User: The target is a glutathione S-transferase from Crotonoideae.

Target sequence: MQLFELGRKIWATKGEEQEAAKQGFIESLKLLEGELGEKPFFGGENLGYVDVALVPFYSWFYAYEVCGNFSIEAECPKLIEWAKRCLAKESVFNSLPDHKKVYGFMLELKKRFGIE

Starting binder: DDDDDDDGGEDFLRSLPEEAKRFYDMNFDIFVDDDDDDDDDEEAREIALQLKRALLALLKEAEEEQ

Computed backbone of the complex, before any changes:
């Protein structure tokens, strides 16, 4: 089970399943922080393939925090710093939707699938 | 072989780009085959498209810089 499915379960499920997904999600992000290590990006000195795959997912973090009632920054502060470094690049910044817009998208998914 | 369900850190990173492509493709596909006239669907479609386009454009940039 990968990071994206765990994130989906944070907003799409409740109770024990949601709590387990949140814990697994945080553990996955901590693994990412470990792999980042002392590097500014996962690709080293420049954005690499992993960085560009992950940074649009940063746009979902607000939705996950609201639905899961937790702080990703509190759990994984180095990953948040990494995301901000990526967003400092104009191509990244111009490509990504605002966090609140992704939250709105999540609400539309809930509505379409009948999820409370 | 295929017993790496526990995700070592390096294997986890290597799978992320393909998993991300599938994730955003699925989110986009939810709304692209929609024939509703609802304004809410249009905003959702726009965001799903932006995320999918962002991933693909940034992946292409990363490949070209290699």
């Amino acid at each position: 089970m990968q990071l994206f499915e765990l994130g989906r379960k944070i907003w799409a499920t409740k109770g024990e399943e949601q709590e387990a997904a949140k814990q697994g999600f945080i553990e996955s992000l901590k693994l990412l922080e470990g792999e980042l290590g002392e590097k500014p990006f996962f690709g080293g000195e420049n954005l690499g393939y992993v960085d560009v795959a992950l940074v649009p997912f940063y746009s979902w973090f607000y939705a996950y925090e609201v639905c899961g009632n937790f702080s990703i920054e509190a759990e994984c502060p180095k990953l948040i710093e990494w995301a901000k470094r990526c967003l400092a690049k104009e191509s990244v910044f111009n490509s990504l939707p605002d966090h609140k817009k992704v939250y709105g998208f999540m609400l539309e998914l809930k509505k379409r699938f009948g999820i409370e | 072989d295929d017993d790496d369900d526990d995700d070592g850190g390096e294997d986890f990173l290597r799978s992320l780009p393909e998993e991300a492509k599938r994730f955003y493709d699925m989110n986009f596909d939810i709304f692209v085959d929609d024939d509703d006239d609802d304004d809410d669907d249009e905003e959702a479609r726009e965001i799903a498209l932006q995320l999918k386009r962002a991933l693909l454009a940034l992946l292409k940039e990363a490949e070209e810089e290699q």

Advisor: Every structure and outcome here is a computed prediction, with no experiment behind it.

User: What does the first step, L13H + D40E + L51I, do to the binder?

Advisor: Predicted affinity falls sharply, so the starting design remains the reference, the best so far. In it, Leu13 on the binder's first helix rests against the target's Glu35, Phe42 and Val50. On the second helix, Asp40 forms a salt bridge with target Lys111, and Leu51 lies against target Pro56 and Pro97. Polar histidine may suit the first patch poorly, and isoleucine branches differently from leucine, but the variant has no reliable pose to check.

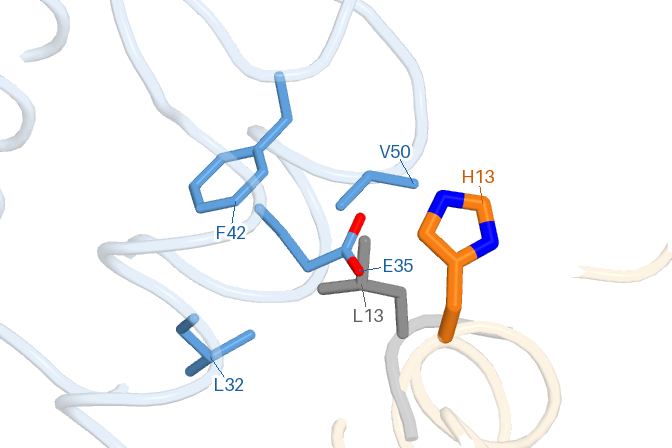
L13H near target Leu32, Glu35, Phe42 and Val50, with the old side chain gray, the new one orange and target residues blue. The close-ups each come from a single predicted structure, whose polar contacts are dashed; the discussion ignores those that don't recur across predictions.

User: What about A62V?

Advisor: Predicted binding is stronger, and this becomes the reference. Ala62, near the end of the binder's second helix, touches target Tyr49 and Val52; valine keeps Val52 and meets Gly48 in place of Tyr49. The larger nonpolar side chain probably fills space that alanine leaves open.

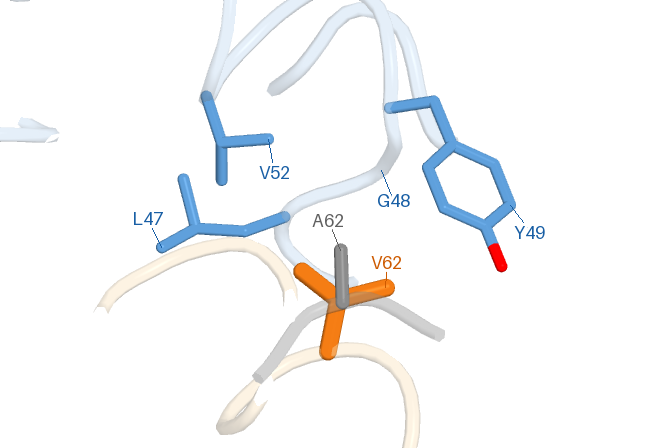
A62V beside target Leu47, Gly48, Tyr49 and Val52.

User: How does A54G + E61D fare?

Advisor: It brings a large decrease in predicted affinity and is dropped. On the binder's second helix, Ala54 sits against target Ser95 and Glu61 hydrogen-bonds to target Ser91. Glycine removes the methyl group and tends to loosen helices, while the shorter aspartate may not reach the serine. Either could explain why no dependable complex emerges.

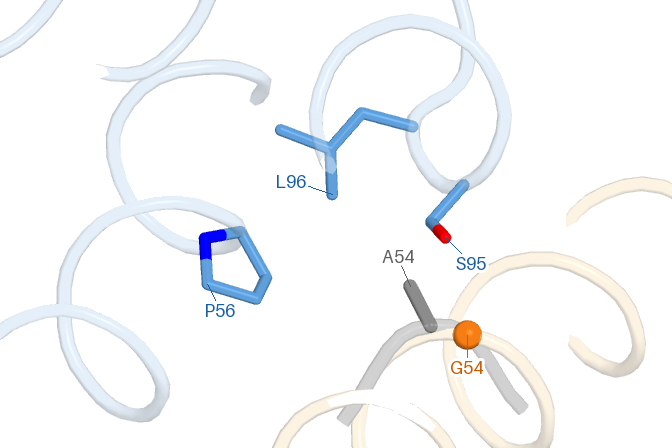
A54G with target Pro56, Ser95 and Leu96.

User: And I30Y + I47L + L59I?

Advisor: Predicted binding is weaker, so the reference stands. On the binder's first helix, Tyr30 keeps isoleucine's contacts with target Leu109 and Phe113 and its backbone hydrogen bond to Arg112, but stops packing against that arginine. On the second, Leu47 loses target Val102, while Ile59 still meets target Tyr49 and Val52.

Elsewhere, binder Tyr24 and Gln50 lose hydrogen bonds to the target backbone at Ala53 and Leu96, respectively, and binder Leu51 leaves target Pro56. The new shapes may shift how the helices sit, though no single substitution can be blamed.

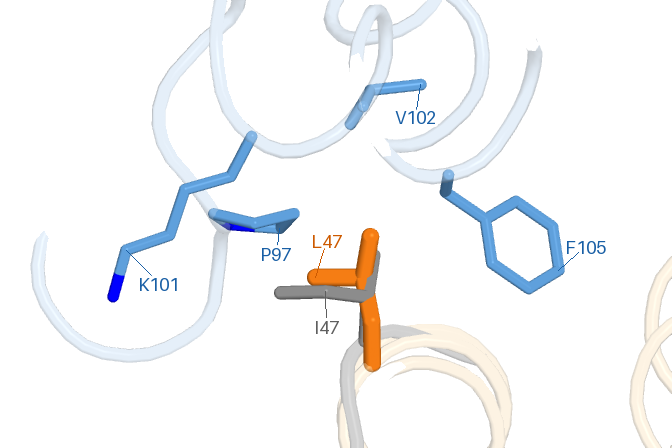
I47L among target Pro97, Lys101, Val102 and Phe105.

User: What happens with Y24W + D41S?

Advisor: Predicted affinity drops steeply, and neither substitution is kept. Tyr24, on the binder's first helix, lies against target Pro56 and hydrogen-bonds to the backbone of Ala53 and Phe57. Tryptophan is bulkier and lacks the hydroxyl, so it may not fit there. On the second helix, serine gives up the charge that pairs Asp41 with target Arg112. The variant's placement is too uncertain to separate these effects.

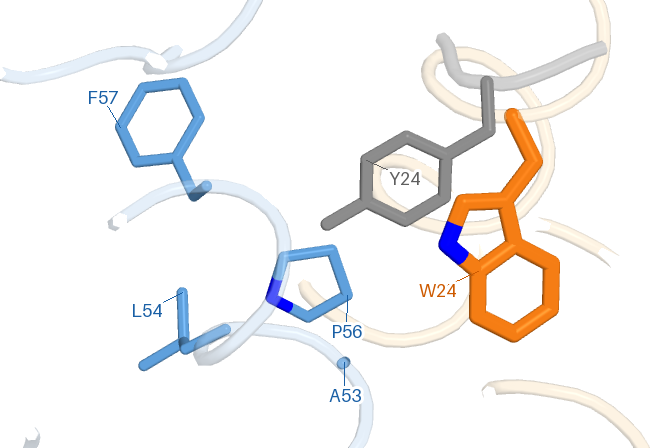
Y24W near target Ala53, Leu54, Pro56 and Phe57.

User: What does L13Q + L58R + E61A give?

Advisor: Much weaker predicted binding, with the reference unchanged. Binder Leu13 turns polar beside target Phe42 and Val50. Leu58, which rests on target Val52, Ser91 and Val92 from the second helix, becomes charged, and alanine cannot make Glu61's hydrogen bond to target Ser91. Burying polar groups against nonpolar surface is a plausible cost, though no trustworthy pose confirms it.

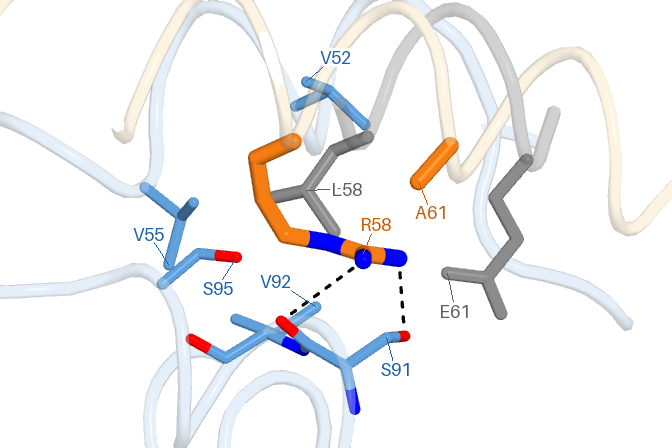
L58R + E61A with target Val52, Val55, Ser91, Val92 and Ser95.

User: How about D3L?

Advisor: Predicted affinity is essentially unchanged, and the reference keeps Asp3. This position lies in the binder's N-terminal loop, where neither side chain holds a lasting contact with the target. Binder Leu16 loses touch with target Phe4, at no evident cost.

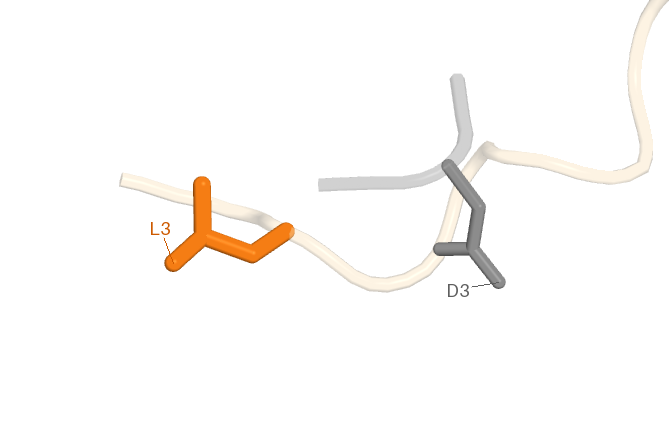
D3L, with the old binder laid onto the new pose and no target residue close enough to draw.

User: What comes of L16K + F23N + E65A?

Advisor: Predicted binding weakens greatly, so the variant is set aside. On the binder's first helix, Leu16 touches target Phe4 and Leu54, and Phe23 nestles among target Phe4, Phe57 and Trp60. Glu65, at the end of the second helix, only grazes the target. The variant finds no convincing pose, plausibly because lysine and asparagine are poor partners for that hydrophobic surface.

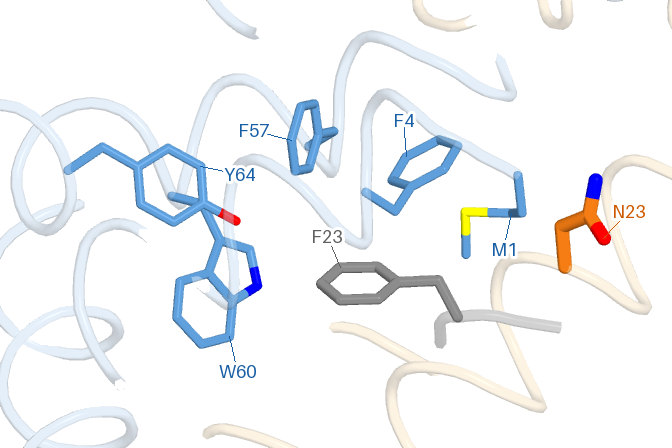
F23N, laid onto the earlier design's pose, with target Met1, Phe4, Phe57, Trp60 and Tyr64.

User: And E10Y + F23L?

Advisor: The decrease in predicted affinity is large, and both substitutions are discarded. Binder Glu10, in the N-terminal loop, merely brushes target Glu35, which makes the loss of Phe23 the likelier cause. Leucine is hydrophobic but has no flat ring to lay against the target's aromatic cluster. With no reliable complex and Tyr10 also present, that remains an inference.

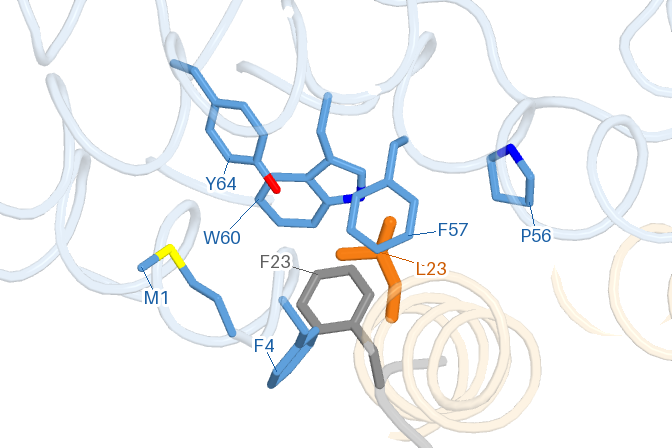
F23L with target Met1, Phe4, Pro56, Phe57, Trp60 and Tyr64.

User: What is the effect of D1S + E19R?

Advisor: Predicted affinity increases, and the pair enters the reference. The binder's first residue has no stable target contact in either form. On the first helix, Arg19 lies against target Phe4, as glutamate did. Arginine can interact favorably with an aromatic ring, and both substitutions make an acidic binder less negative, but the contacts themselves do not explain the gain.

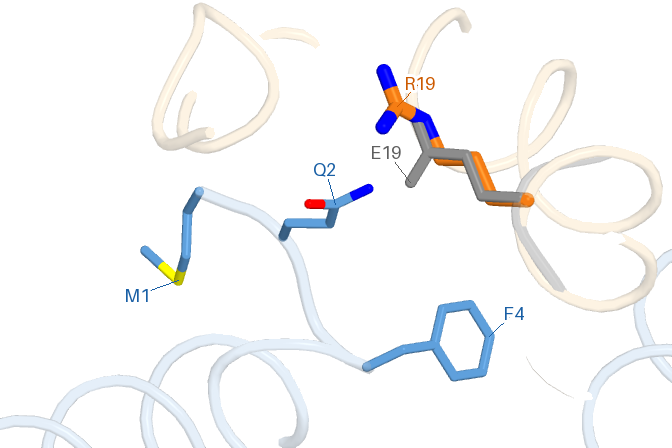
E19R beside target Met1, Gln2 and Phe4.

User: What about R19F + I47V + L51E?

Advisor: Predicted binding is far weaker, leaving the reference as it is. Binder Arg19 loses its charge beside target Phe4, and Ile47 is shortened where it meets target Pro97, Lys101, Val102 and Phe105. Glutamate replaces Leu51 against target Pro56 and Pro97, whose rings offer a charge no partner. That is the most suspect substitution, although the variant cannot be placed with confidence.

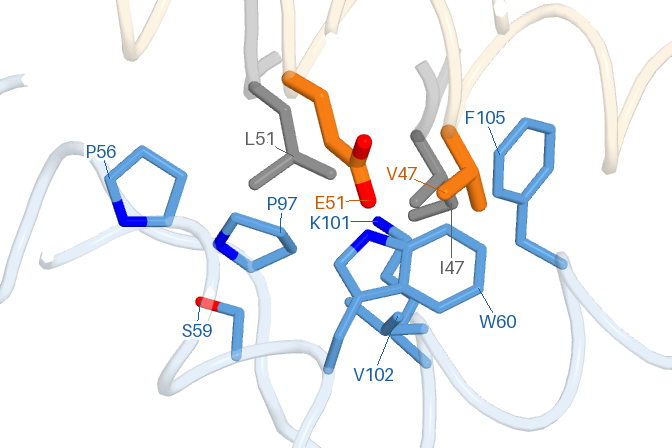
I47V + L51E with target Pro56, Ser59, Trp60, Pro97, Lys101, Val102 and Phe105.

User: How does D6E + I47R + L59F turn out?

Advisor: Predicted affinity decreases greatly, and nothing carries forward. Binder Asp6, in the N-terminal loop, hardly reaches target Leu31. At position 47, arginine brings a long, positive side chain to a mostly nonpolar site beside target Lys101, while phenylalanine may crowd Leu59's place against target Tyr49 and Val52. Both explanations are tentative, since no clear pose forms.

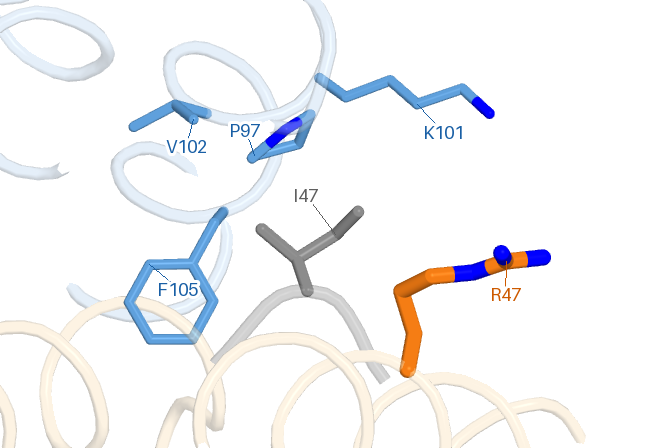
I47R, laid onto the earlier design's pose, with target Pro97, Lys101, Val102 and Phe105.

User: What does F12Y + L16I + A57R do?

Advisor: It strengthens predicted binding and becomes the reference. On the binder's first helix, Tyr12 keeps target Leu32 and trades Leu3 for Leu31, while Ile16 keeps target Leu54 and trades Phe4 for Val50. On the second, Arg57 just reaches target Ser95, where alanine had no steady contact.

Binder Arg19 also gains a hydrogen bond to target Gln2, and binder Asp34 stops packing against target Arg112. The first helix may settle better while keeping its nonpolar contacts, but the credit belongs to the set.

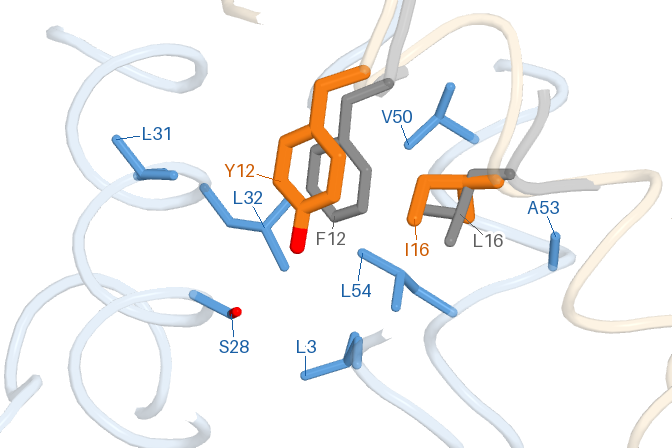
F12Y + L16I with target Leu3, Ser28, Leu31, Leu32, Val50, Ala53 and Leu54.

User: And N27Y?

Advisor: Predicted affinity decreases, so Asn27 stays. From the binder's first helix, asparagine touches target Phe105, and tyrosine adds Trp60 and Leu109. However, binder Ile30 loses target Leu109, binder Ile47 loses target Val102, and the hydrogen bond from binder Arg19 to target Gln2 disappears. The big ring seems to win its contacts by displacing others.

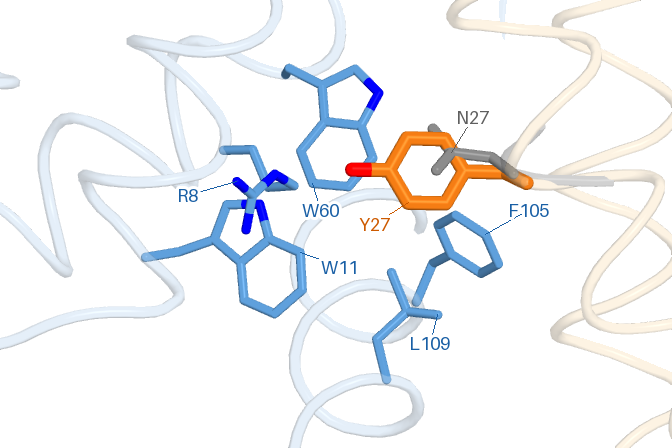
N27Y with target Arg8, Trp11, Trp60, Phe105 and Leu109.

User: What happens with D34A + D41V + I47V?

Advisor: Predicted binding is stronger, and all three join the reference. Binder Asp34, in the loop between the helices, and Asp41 lose their salt bridges to target Arg112, and binder Asp40 loses its own to target Lys111. Ala34 and Val41 only skim the target, but Asp41's negative charge no longer sits near target Glu108. Relieving that repulsion may help, and exposed salt bridges often contribute little.

Val47 keeps isoleucine's contacts with target Lys101, Val102 and Phe105. Its fit here suggests that R19F or L51E caused the earlier loss.

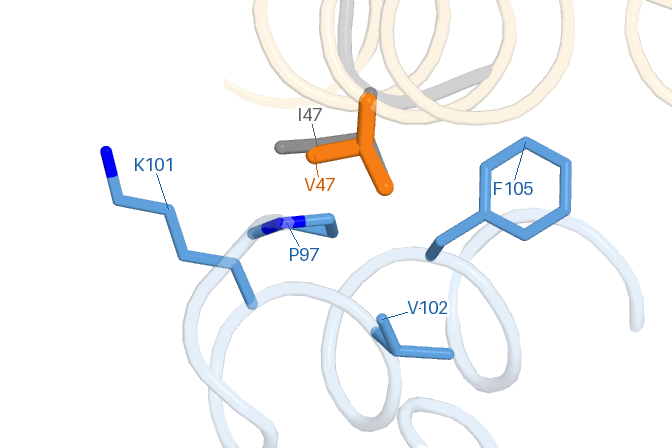
I47V among target Pro97, Lys101, Val102 and Phe105.

User: How about L13Y + Y24A?

Advisor: Predicted affinity falls a long way, and the reference holds. Tyrosine may be too large for binder Leu13's spot against target Glu35, Phe42 and Val50. Alanine removes both binder Tyr24's ring from target Pro56 and its hydrogen bonds to the target backbone. No credible pose remains to show which matters more.

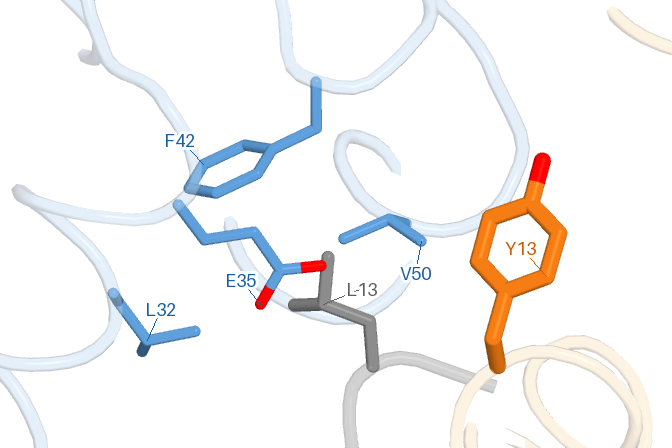
L13Y near target Leu32, Glu35, Phe42 and Val50.

User: Which design is best overall, and what does this target want?

Advisor: The best carries D1S + F12Y + L16I + E19R + D34A + D41V + I47V + A57R + A62V, with much stronger predicted binding than the start and a confidently modelled interface.

Its sequence: SDDDDDDGGEDYLRSIPERAKRFYDMNFDIFVDADDDDDDVEEAREVALQLKRALLRLLKEVEEEQ

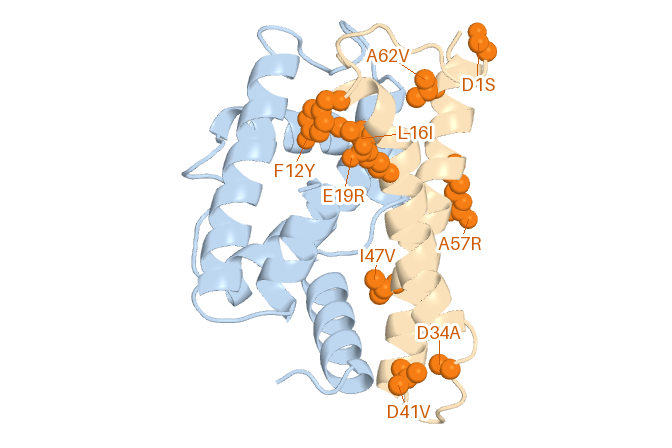
The whole final complex, with the target pale blue, the binder pale orange and side chains that differ from the start as orange spheres.

The predictions favor two helices presenting closely fitted, mostly nonpolar side chains. On the binder's first helix, that means Leu13 against target Phe42 and Val50, aliphatic Ile16 by Val50 and Leu54, aromatic Phe23 among Phe4, Phe57 and Trp60, and Tyr24 bonding to the target backbone. Binder Ile30 and Phe31 cover the target's Leu109 region.

On the second helix, they favor valine or isoleucine at 47 by target Phe105, Leu51 against the target's prolines, and Leu58, Leu59 and Val62 around target Val52. Binder Gln50 and Glu61 supply hydrogen bonds to the target's Ser91 to Leu96 stretch.

The models argue against polar or charged replacements in the hydrophobic patches, a bulky ring at binder position 27 and, more tentatively, acidic side chains near target Glu108. The salt bridges to target Lys111 and Arg112 appear dispensable. Only A62V, D3L and N27Y are tested alone, so the other preferences are inferred from contacts and combined substitutions.